# Side-chain swaps in a nanobody against a RimI-like enzyme

The target is the ribosomal protein S18 acetylase RimI-like enzyme from Comamonas sp. BIGb0124.

Target sequence: MQMMENSVNITIRPMAEADLGEVSRIQALAYGADFLEADAVIRQRWQVSPHTAWVACTEGRAEGYLVAYRSAWGCITSLHGAFEPEPAGDCLYVHDLALAPALAGHGVGRRLVARAWQAGVEAGCRLTALVCVQQAGAFWRRLGYETAVPADGAMQRLLQGYGDGACYMHRRLPQEHAGSPGVAGNGAPVQPVGDR

Starting nanobody, numbered sequentially rather than by an antibody scheme: QVQLVESGGGLVQAGGSLRLSCVVSGSIFNSGAMGWYRQAPGKQRELVAAISPDGITYYVDSVKGRFTISKDNAKKTVYLQMNSLKPEDTADYFCNLGGGGYSGIDVWGQGTQVTVSS

This is the structural model for those sequences.
């Protein structure tokens, strides 16, 4: 008997070394070949910033992830590039958030972002930023991110590597007092992940 | 402004067939995995079938051998061919363009109803 088991039991935990193969699998499921990143790059990113890397698991298997690192505002990791954290930086840079199809419609993206925001606040960051590809911004805007004017030509060139229409988005990290930052508004709609 | 529009649902007798279509408006059609999900009354939405940007397909066990997901990149359309339909397949069927890329996206259509009568 299914026990009316919640048909998807999803847990979020820190990314571990054993998860790195699953990150590759999730990328292959989620992206076209041009965005599939080398195993060595995935490993390097985890190695230099493991405290801001998370997996979402169902039935014991990682089916989603988020990778981020401490940086400065205006710094962007190139597509396929290594992370270069700024230990004194004030900005949590979210590089990648990906979900396999099994996790769609369960608010997992918002939960992963909330964990990253909490880690950024604990590390002393006041800001968070990311690169948003064209027409993907509704999710991030619902989380309070806004498009920023590029700081200089080097930033513009890095954005161009993500394709036409890519933009830099940012916001202040939610001030943590007693509750979870930014994990709000879930659970009412007929619509999927990122529920209204 | 990305929209997904499902069509092809309806009433069909058990053993029959339907073909669902999902047309993607906008420039990001092949930027992430696409899938068909269904939701029966009182149940959570569940994955039925998915197709990666490179064409790799997945099916849940209850539909393997009966359903086929495919896509036509030129028409920006994803299809679900549903054969040997059973009353248990009765549900609202939704198309999803999933979170590919570095900022994640997750776009859903409004759904199309499939009713399988005995």
């Amino acid at each position: 008997m299914q026990m009316m088991e919640n048909s998807v039991n999803i847990t979020i935990r820190p990314m571990a070394e054993a998860d790195l193969g699953e990150v590759s699998r999730i990328q292959a499921l989620a992206y076209g070949a041009d965005f599939l990143e080398a195993d060595a790059v995935i490993r390097q990113r985890w190695q230099v910033s493991p405290h801001t890397a998370w997996v979402a698991c169902t039935e014991g298997r990682a089916e989603g992830y988020l990778v981020a690192y401490r940086s400065a505002w205006g710094c962007i990791t190139s597509l396929h590039g290594a992370f270069e954290p700024e230990p004194a930086g004030d900005c949590l840079y979210v590089h990648d958030l990906a979900l396999a199809p099994a996790l769609a419609g369960h608010g997992v993206g918002r939960r992963l972002v909330a964990r990253a925001w909490q880690a950024g606040v604990e590390a002393g960051c006041r800001l968070t930023a990311l690169v948003c590809v064209q027409q993907a911004g509704a999710f991030w805007r619902r989380l309070g991110y806004e498009t920023a004017v590029p700081a200089d030509g080097a930033m513009q060139r890095l954005l161009q590597g993500y394709g036409d229409g890519a933009c830099y988005m940012h916001r202040r990290l939610p001030q943590e007092h007693a509750g979870s930052p930014g994990v709000a508004g879930n659970g009412a709609p007929v619509q999927p992940v990122g529920d209204r | 402004q990305v929209q997904l529009v499902e069509s092809g649902g309806g009433l069909v007798q058990a053993g029959g067939s339907l073909r669902l279509s999902c047309v993607v408006s906008g420039s990001i059609f092949n930027s992430g995995a696409m899938g068909w999900y269904r939701q029966a009354p009182g149940k959570q939405r569940e994955l039925v079938a998915a197709i990666s940007p490179d064409g790799i397909t997945y099916y849940v066990d209850s539909v393997k051998g009966r359903f086929t997901i495919s896509k036509d990149n030129a028409k920006k359309t994803v299809y679900l061919q549903m054969n040997s339909l059973k009353p248990e397949d009765t549900a609202d069927y939704f198309c999803n363009l999933g979170g590919g890329g570095y900022s994640g996206i997750d776009v859903w259509g409004q759904g199309t109803q499939v009713t399988v009568s005995s």

All structures and binding effects described here are predicted by computation, not measured in a laboratory.

## A33M/P53V

Q: The starting nanobody is the first reference. Its A33 (CDR1) shares a backbone hydrogen bond with target A30, and its P53 (CDR2) rests against target Y31. What does A33M/P53V do?

A: Predicted binding is about the same, so the reference stays. M33 reaches target L29 and P101 but lacks the backbone bond, while V53 and binder Y102 touch target Y31. Gains and losses may cancel.

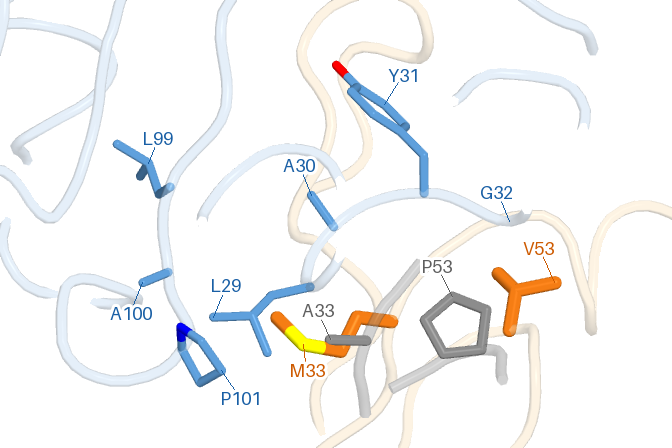
A33M/P53V near target L29, A30, Y31 and P101, with old side chains gray, new ones orange and target residues blue. The close-ups each come from a single predicted structure, whose polar contacts are dashed; the description keeps to bonds found in a majority of the models.

## D54N/S103D

Q: Binder D54 (CDR2) grazes target G32 and A33, and binder S103 (CDR3) brushes target V133 and F139. How does D54N/S103D fare?

A: It comes out far behind in the prediction and is dropped. The model cannot place this mutant reliably. A negative charge beside nonpolar target residues may be costly, though either swap could be responsible.

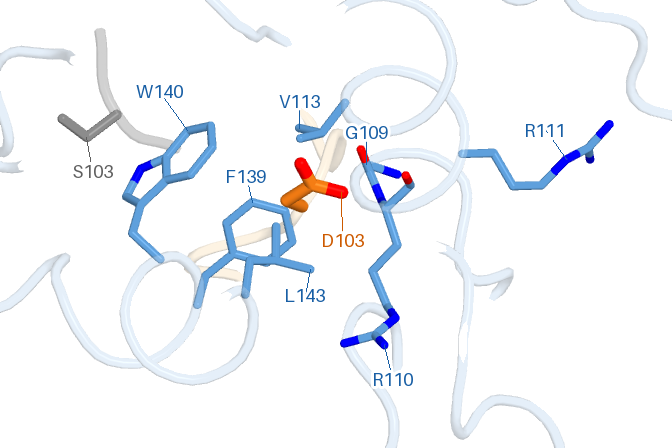
S103D laid onto the reference's pose, with target F139, W140 and L143.

## I28V

Q: Binder I28 (CDR1) lies against target Q135. What follows from shortening it with I28V?

A: The prediction hardly moves, and I28 stays. Valine still meets target Q135, suggesting that the extra carbon matters little. Binder Y102 adds a backbone hydrogen bond with target L97, without evident benefit.

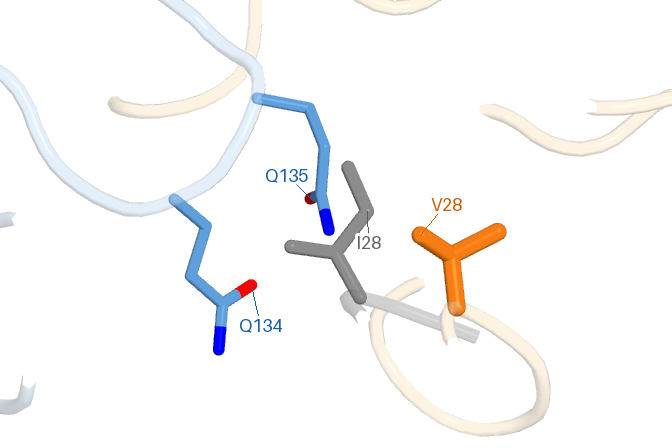
I28V beside target Q134 and Q135.

## A33M/I105A

Q: Binder A33 bonds to the backbone of target A30, and binder I105 (CDR3) contacts target A136. What is the effect of A33M/I105A?

A: The pair is predicted to weaken binding and is not kept. No dependable pose emerges. Since A33M is tolerated alongside P53V, lost nonpolar bulk at 105 is the likelier cause, although it is not tested alone.

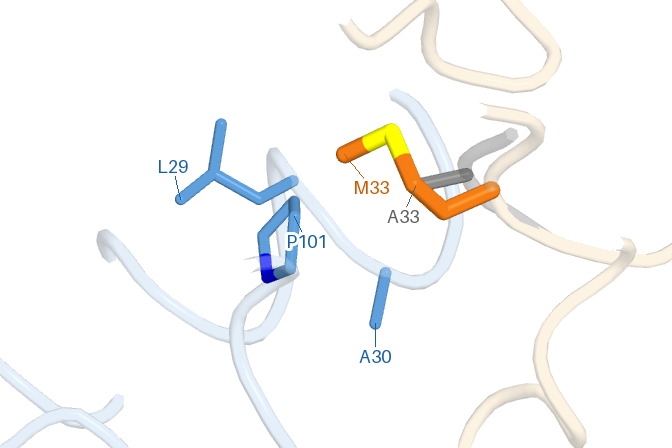
A33M with target L29, A30 and P101.

## G32F/G101P/Y102F/S103T

Q: In CDR3, binder Y102 sits against target F35, H95, D96 and Y162. Its neighbor G101 skims target Y31 and L97, S103 skims target V133 and F139, and CDR1's G32 just reaches target A30. Where does G32F/G101P/Y102F/S103T land?

A: It is roughly level in the prediction, leaving the reference in place. Binder P101 meets target Y31 and F35, F102 adds target E37 and L79, and the backbones of F102 and T103 form new hydrogen bonds. Binder F32 stays peripheral. These added contacts do not explain the flat result.

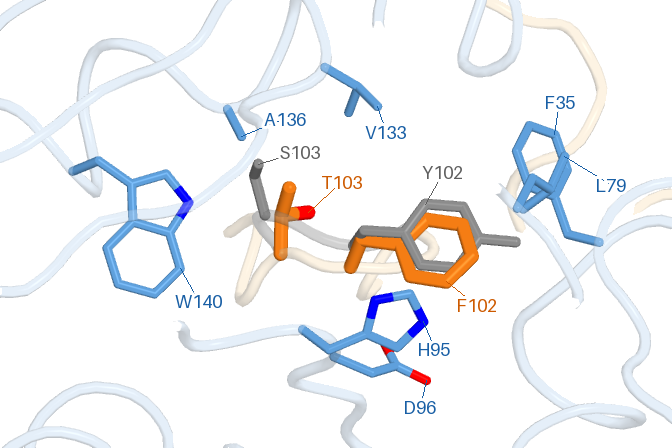
Y102F/S103T among target F35, L79, H95, D96 and A136.

## Y102L

Q: Binder Y102 presses on target F35, H95, D96 and Y162. What happens with Y102L alone?

A: The swap is predicted to strengthen binding, and this mutant becomes the reference. L102 leans on target Y31, and its backbone hydrogen-bonds to target Y31 and V133. Replacing tyrosine with a wholly nonpolar side chain may let the loop settle against the target's V133 strand.

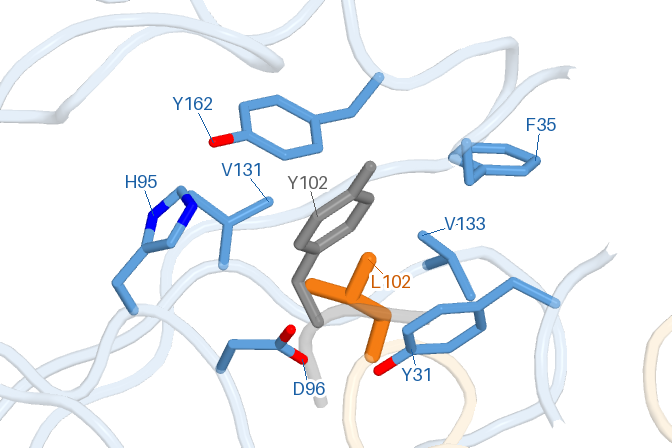
Y102L among target Y31, F35, H95, D96, V133 and Y162.

## D54F/G104L

Q: Binder D54 now touches target G32 and A33 and hydrogen-bonds to the latter's backbone. Binder G104 (CDR3) grazes target A136, F139 and W140. How does D54F/G104L compare?

A: By the model, it is less likely to bind, so it is set aside. F54 contacts target A28, A33 and L36, and L104 contacts target L99 and F139. However, D54's hydrogen bond disappears, as does one from binder Q44 to target V8. Those losses may outweigh the added nonpolar contact.

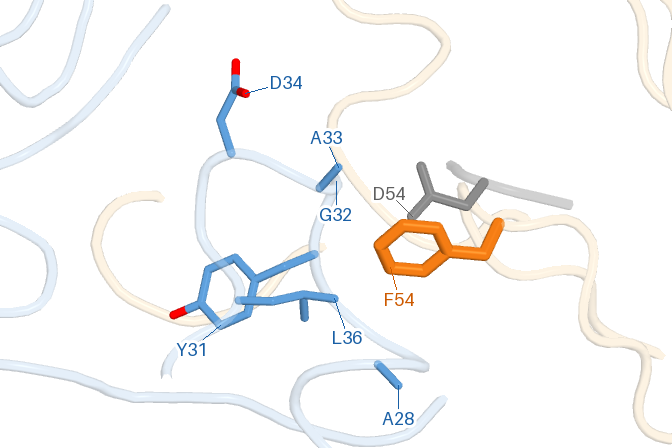
D54F near target A28, G32, A33 and L36.

## G100S/G101P

Q: In CDR3, binder G100 lightly touches target A30, Y31 and L97, while the backbone of G101 now hydrogen-bonds to target L97 and W140. What does G100S/G101P do?

A: The mutant falls behind in the prediction and is discarded. S100 makes little contact, and binder P101 touches target L97 without glycine's bonds. Binder G99 also loses its backbone bond with target L99. Proline has no backbone NH, which plausibly matters more now that position 101 is hydrogen-bonded, though serine may contribute.

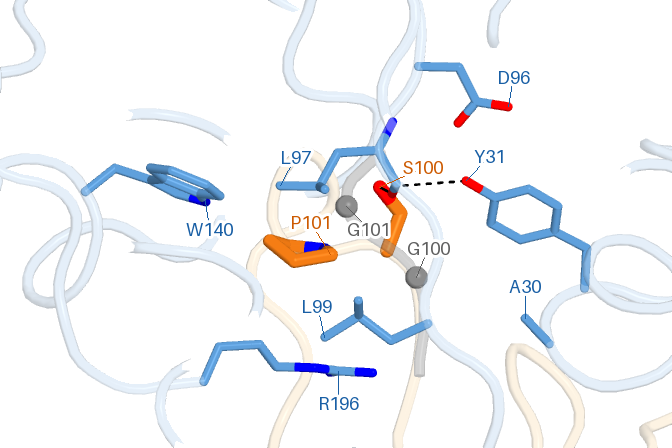
G100S/G101P with target Y31, L97, L99 and W140.

## S52T/S103I

Q: Binder S52 (CDR2) rests on target L29, and binder S103 brushes target C132, V133 and A136. What comes of S52T/S103I?

A: It comes out ahead in the prediction, and both swaps enter the reference. The pose shifts: I103 meets target Y31, and binder L102 gains target F35, V131 and C132. T52 only grazes target A28 and L29, and binder Q44 and D54 lose some contact. Closer seating of CDR3 may explain the gain, but neither swap is isolated.

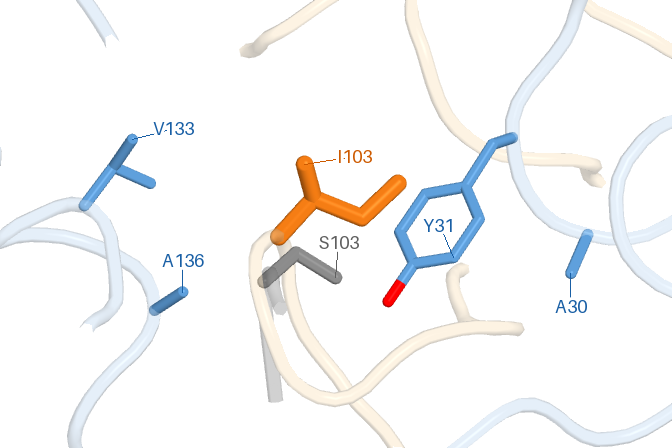
S103I with target A30, Y31, V133 and A136.

## A50I

Q: Binder A50 (CDR2) sits against target P101. How does A50I fare?

A: It is predicted to weaken binding greatly, so alanine stays. The model finds no convincing arrangement for the complex. Probably the space beside target P101 fits a methyl group but not a larger, branched side chain.

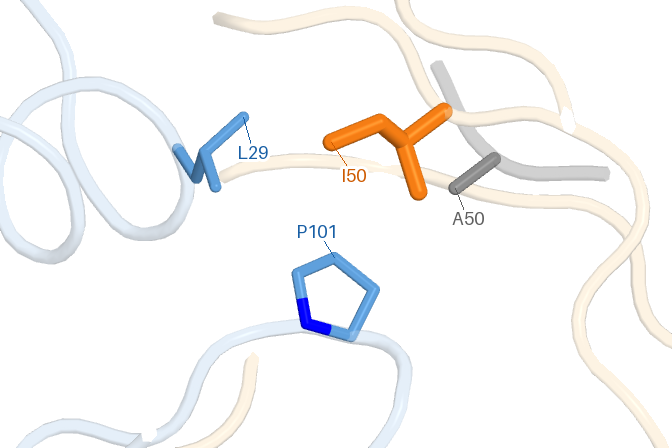
A50I beside target L29 and P101.

## G99S/I105L

Q: In CDR3, binder G99 shares a backbone hydrogen bond with target L99, and binder I105 now contacts target L97 and F139. What is the effect of G99S/I105L?

A: Predicted binding weakens, and the reference holds. S99 loses the bond, L105 lies against target A136 instead, and binder L102 lets go of target V131 and C132. A side chain at 99 may disturb backbone pairing, although the two swaps cannot be separated here.

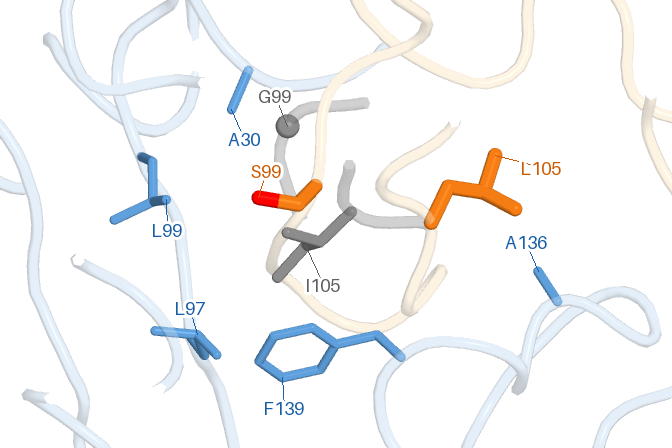
G99S/I105L near target L97, L99, A136 and F139.

## L102F

Q: Binder L102 nestles among target Y31, F35, V131, C132 and Y162, with backbone bonds to target Y31 and V133. What happens with L102F?

A: The model shows no clear change, so the swap is not adopted. F102 keeps these interactions and adds packing against target V133 and A166. The pocket appears to accept either nonpolar side chain.

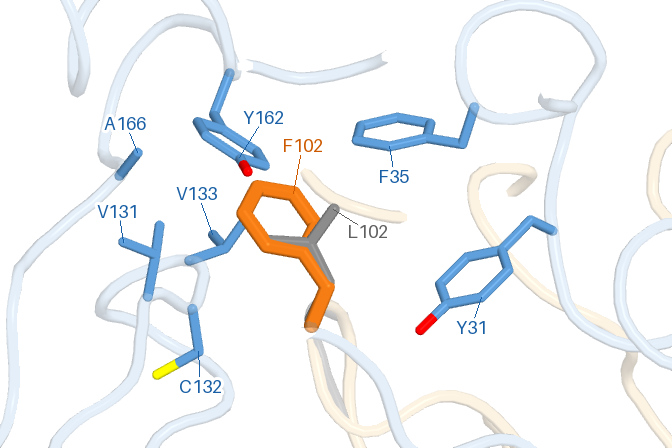
L102F among target Y31, F35, V133, Y162 and A166.

## S31L/L102F/I103T/I105L

Q: Binder S31 (CDR1) skims target A30, Y31, G32 and F35. In CDR3, L102 fills the same pocket, I103 touches target Y31, and I105 touches target L97 and F139. Where does S31L/L102F/I103T/I105L land?

A: This mutant is more likely to bind, by the model, and becomes the reference. L31 reaches target V133, F102 holds the pocket, T103 keeps target Y31, and L105 adds target L99. Binder I28, A33 and T52 also engage target Q135, A30 and L29, respectively. Because L102F alone changes little, the gain probably comes from the other swaps or the combination.

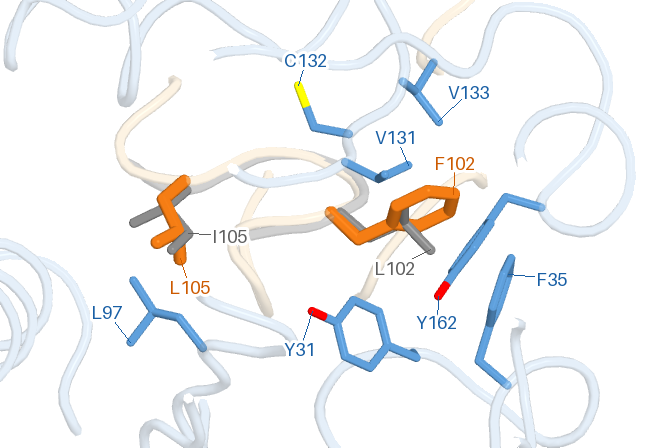
L102F/I105L with target Y31, F35, L97, V133 and Y162.

## P53D/G101N

Q: Binder P53 rests against target Y31, and the backbone of binder G101 hydrogen-bonds to target Y31, L97 and W140. How does P53D/G101N compare?

A: The prediction puts it far behind, and it is dropped. D53 lies near target D34, another negative charge. N101 trades the bond to target W140 for one to target V131. The pose shifts, and binder F102 loses target F35 and V131. Charge repulsion and crowding at 101 could both contribute.

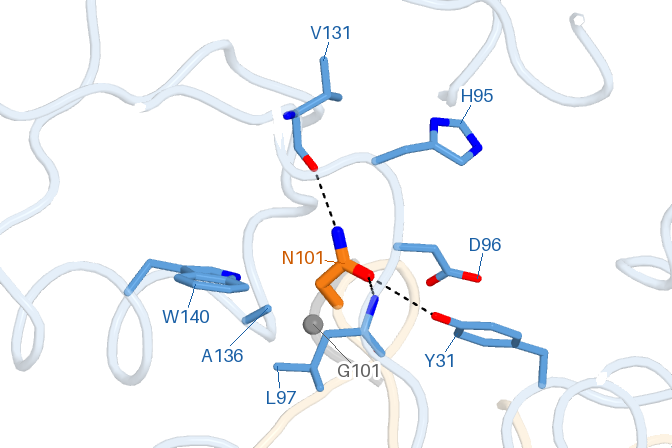
G101N among target Y31, L97, V131 and W140.

## G32F/F102Y/T103S/L105I

Q: Binder G32 grazes target A30. In CDR3, F102 occupies its pocket, T103 touches target Y31, and L105 contacts target L97, L99 and F139. What does G32F/F102Y/T103S/L105I do?

A: By the model, it is far less likely to bind, and the reference stands. F32 meets target Y31 and V133, but Y102 exchanges target V131 and C132 for the polar H95 and D96 and loses its backbone bonds. S103 makes only faint contact, and I105 none that persists. CDR3 seems to come unseated, though no single swap can be blamed.

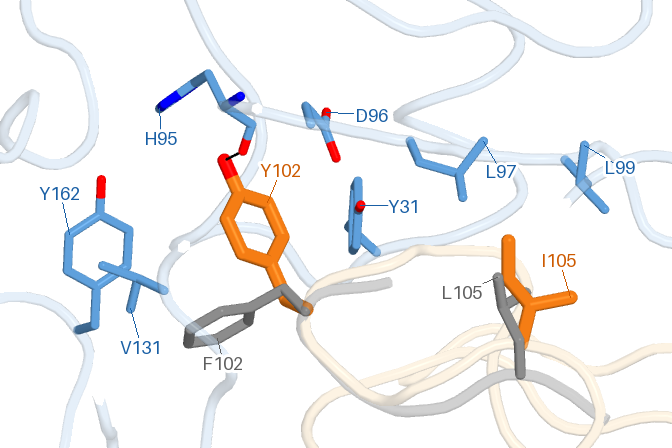
F102Y/L105I with target Y31, H95, D96, L97 and L99.

## The final design and what the predictions favor

The best design carries S31L/S52T/Y102F/S103T/I105L and comes out far ahead of the starting nanobody in the prediction, with a confidently modelled interface.

Final sequence: QVQLVESGGGLVQAGGSLRLSCVVSGSIFNLGAMGWYRQAPGKQRELVAAITPDGITYYVDSVKGRFTISKDNAKKTVYLQMNSLKPEDTADYFCNLGGGGFTGLDVWGQGTQVTVSS

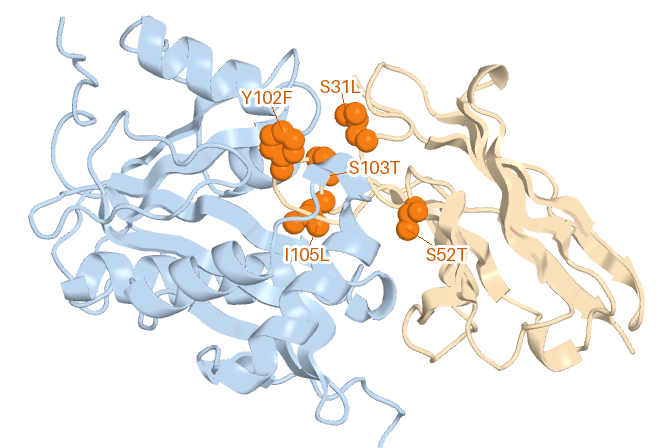
The whole final complex, with the target pale blue, the binder pale orange and side chains that differ from the start as orange spheres.

The predictions favor a CDR3 whose backbone bonds to the target's strands: binder G99 with target L99, G101 with target L97, and position 102 with target V133. Glycine suits 99 and 101. Leucine or phenylalanine suits 102, in the pocket lined by target Y31, F35, V131, C132 and Y162. Threonine or isoleucine at 103 covers target Y31, while leucine or isoleucine at 105 can cover target L97 and F139.

Around this core, the favored binder has leucine at 31 against target V133, a small alanine at 50 against target P101, a nonpolar residue at 53, and D54 bonded to the target backbone. Binder Y37, Q44, L47 and W108 supply framework contacts, and D106 forms a salt bridge with target R142, though no swap tests these.

The predictions disfavor added bulk at binder position 50 and favor replacing tyrosine at 102. With less certainty, because the swaps come in pairs, they also argue against negative charge at 53 or 103, alanine at 105, and replacing D54 or the CDR3 glycines.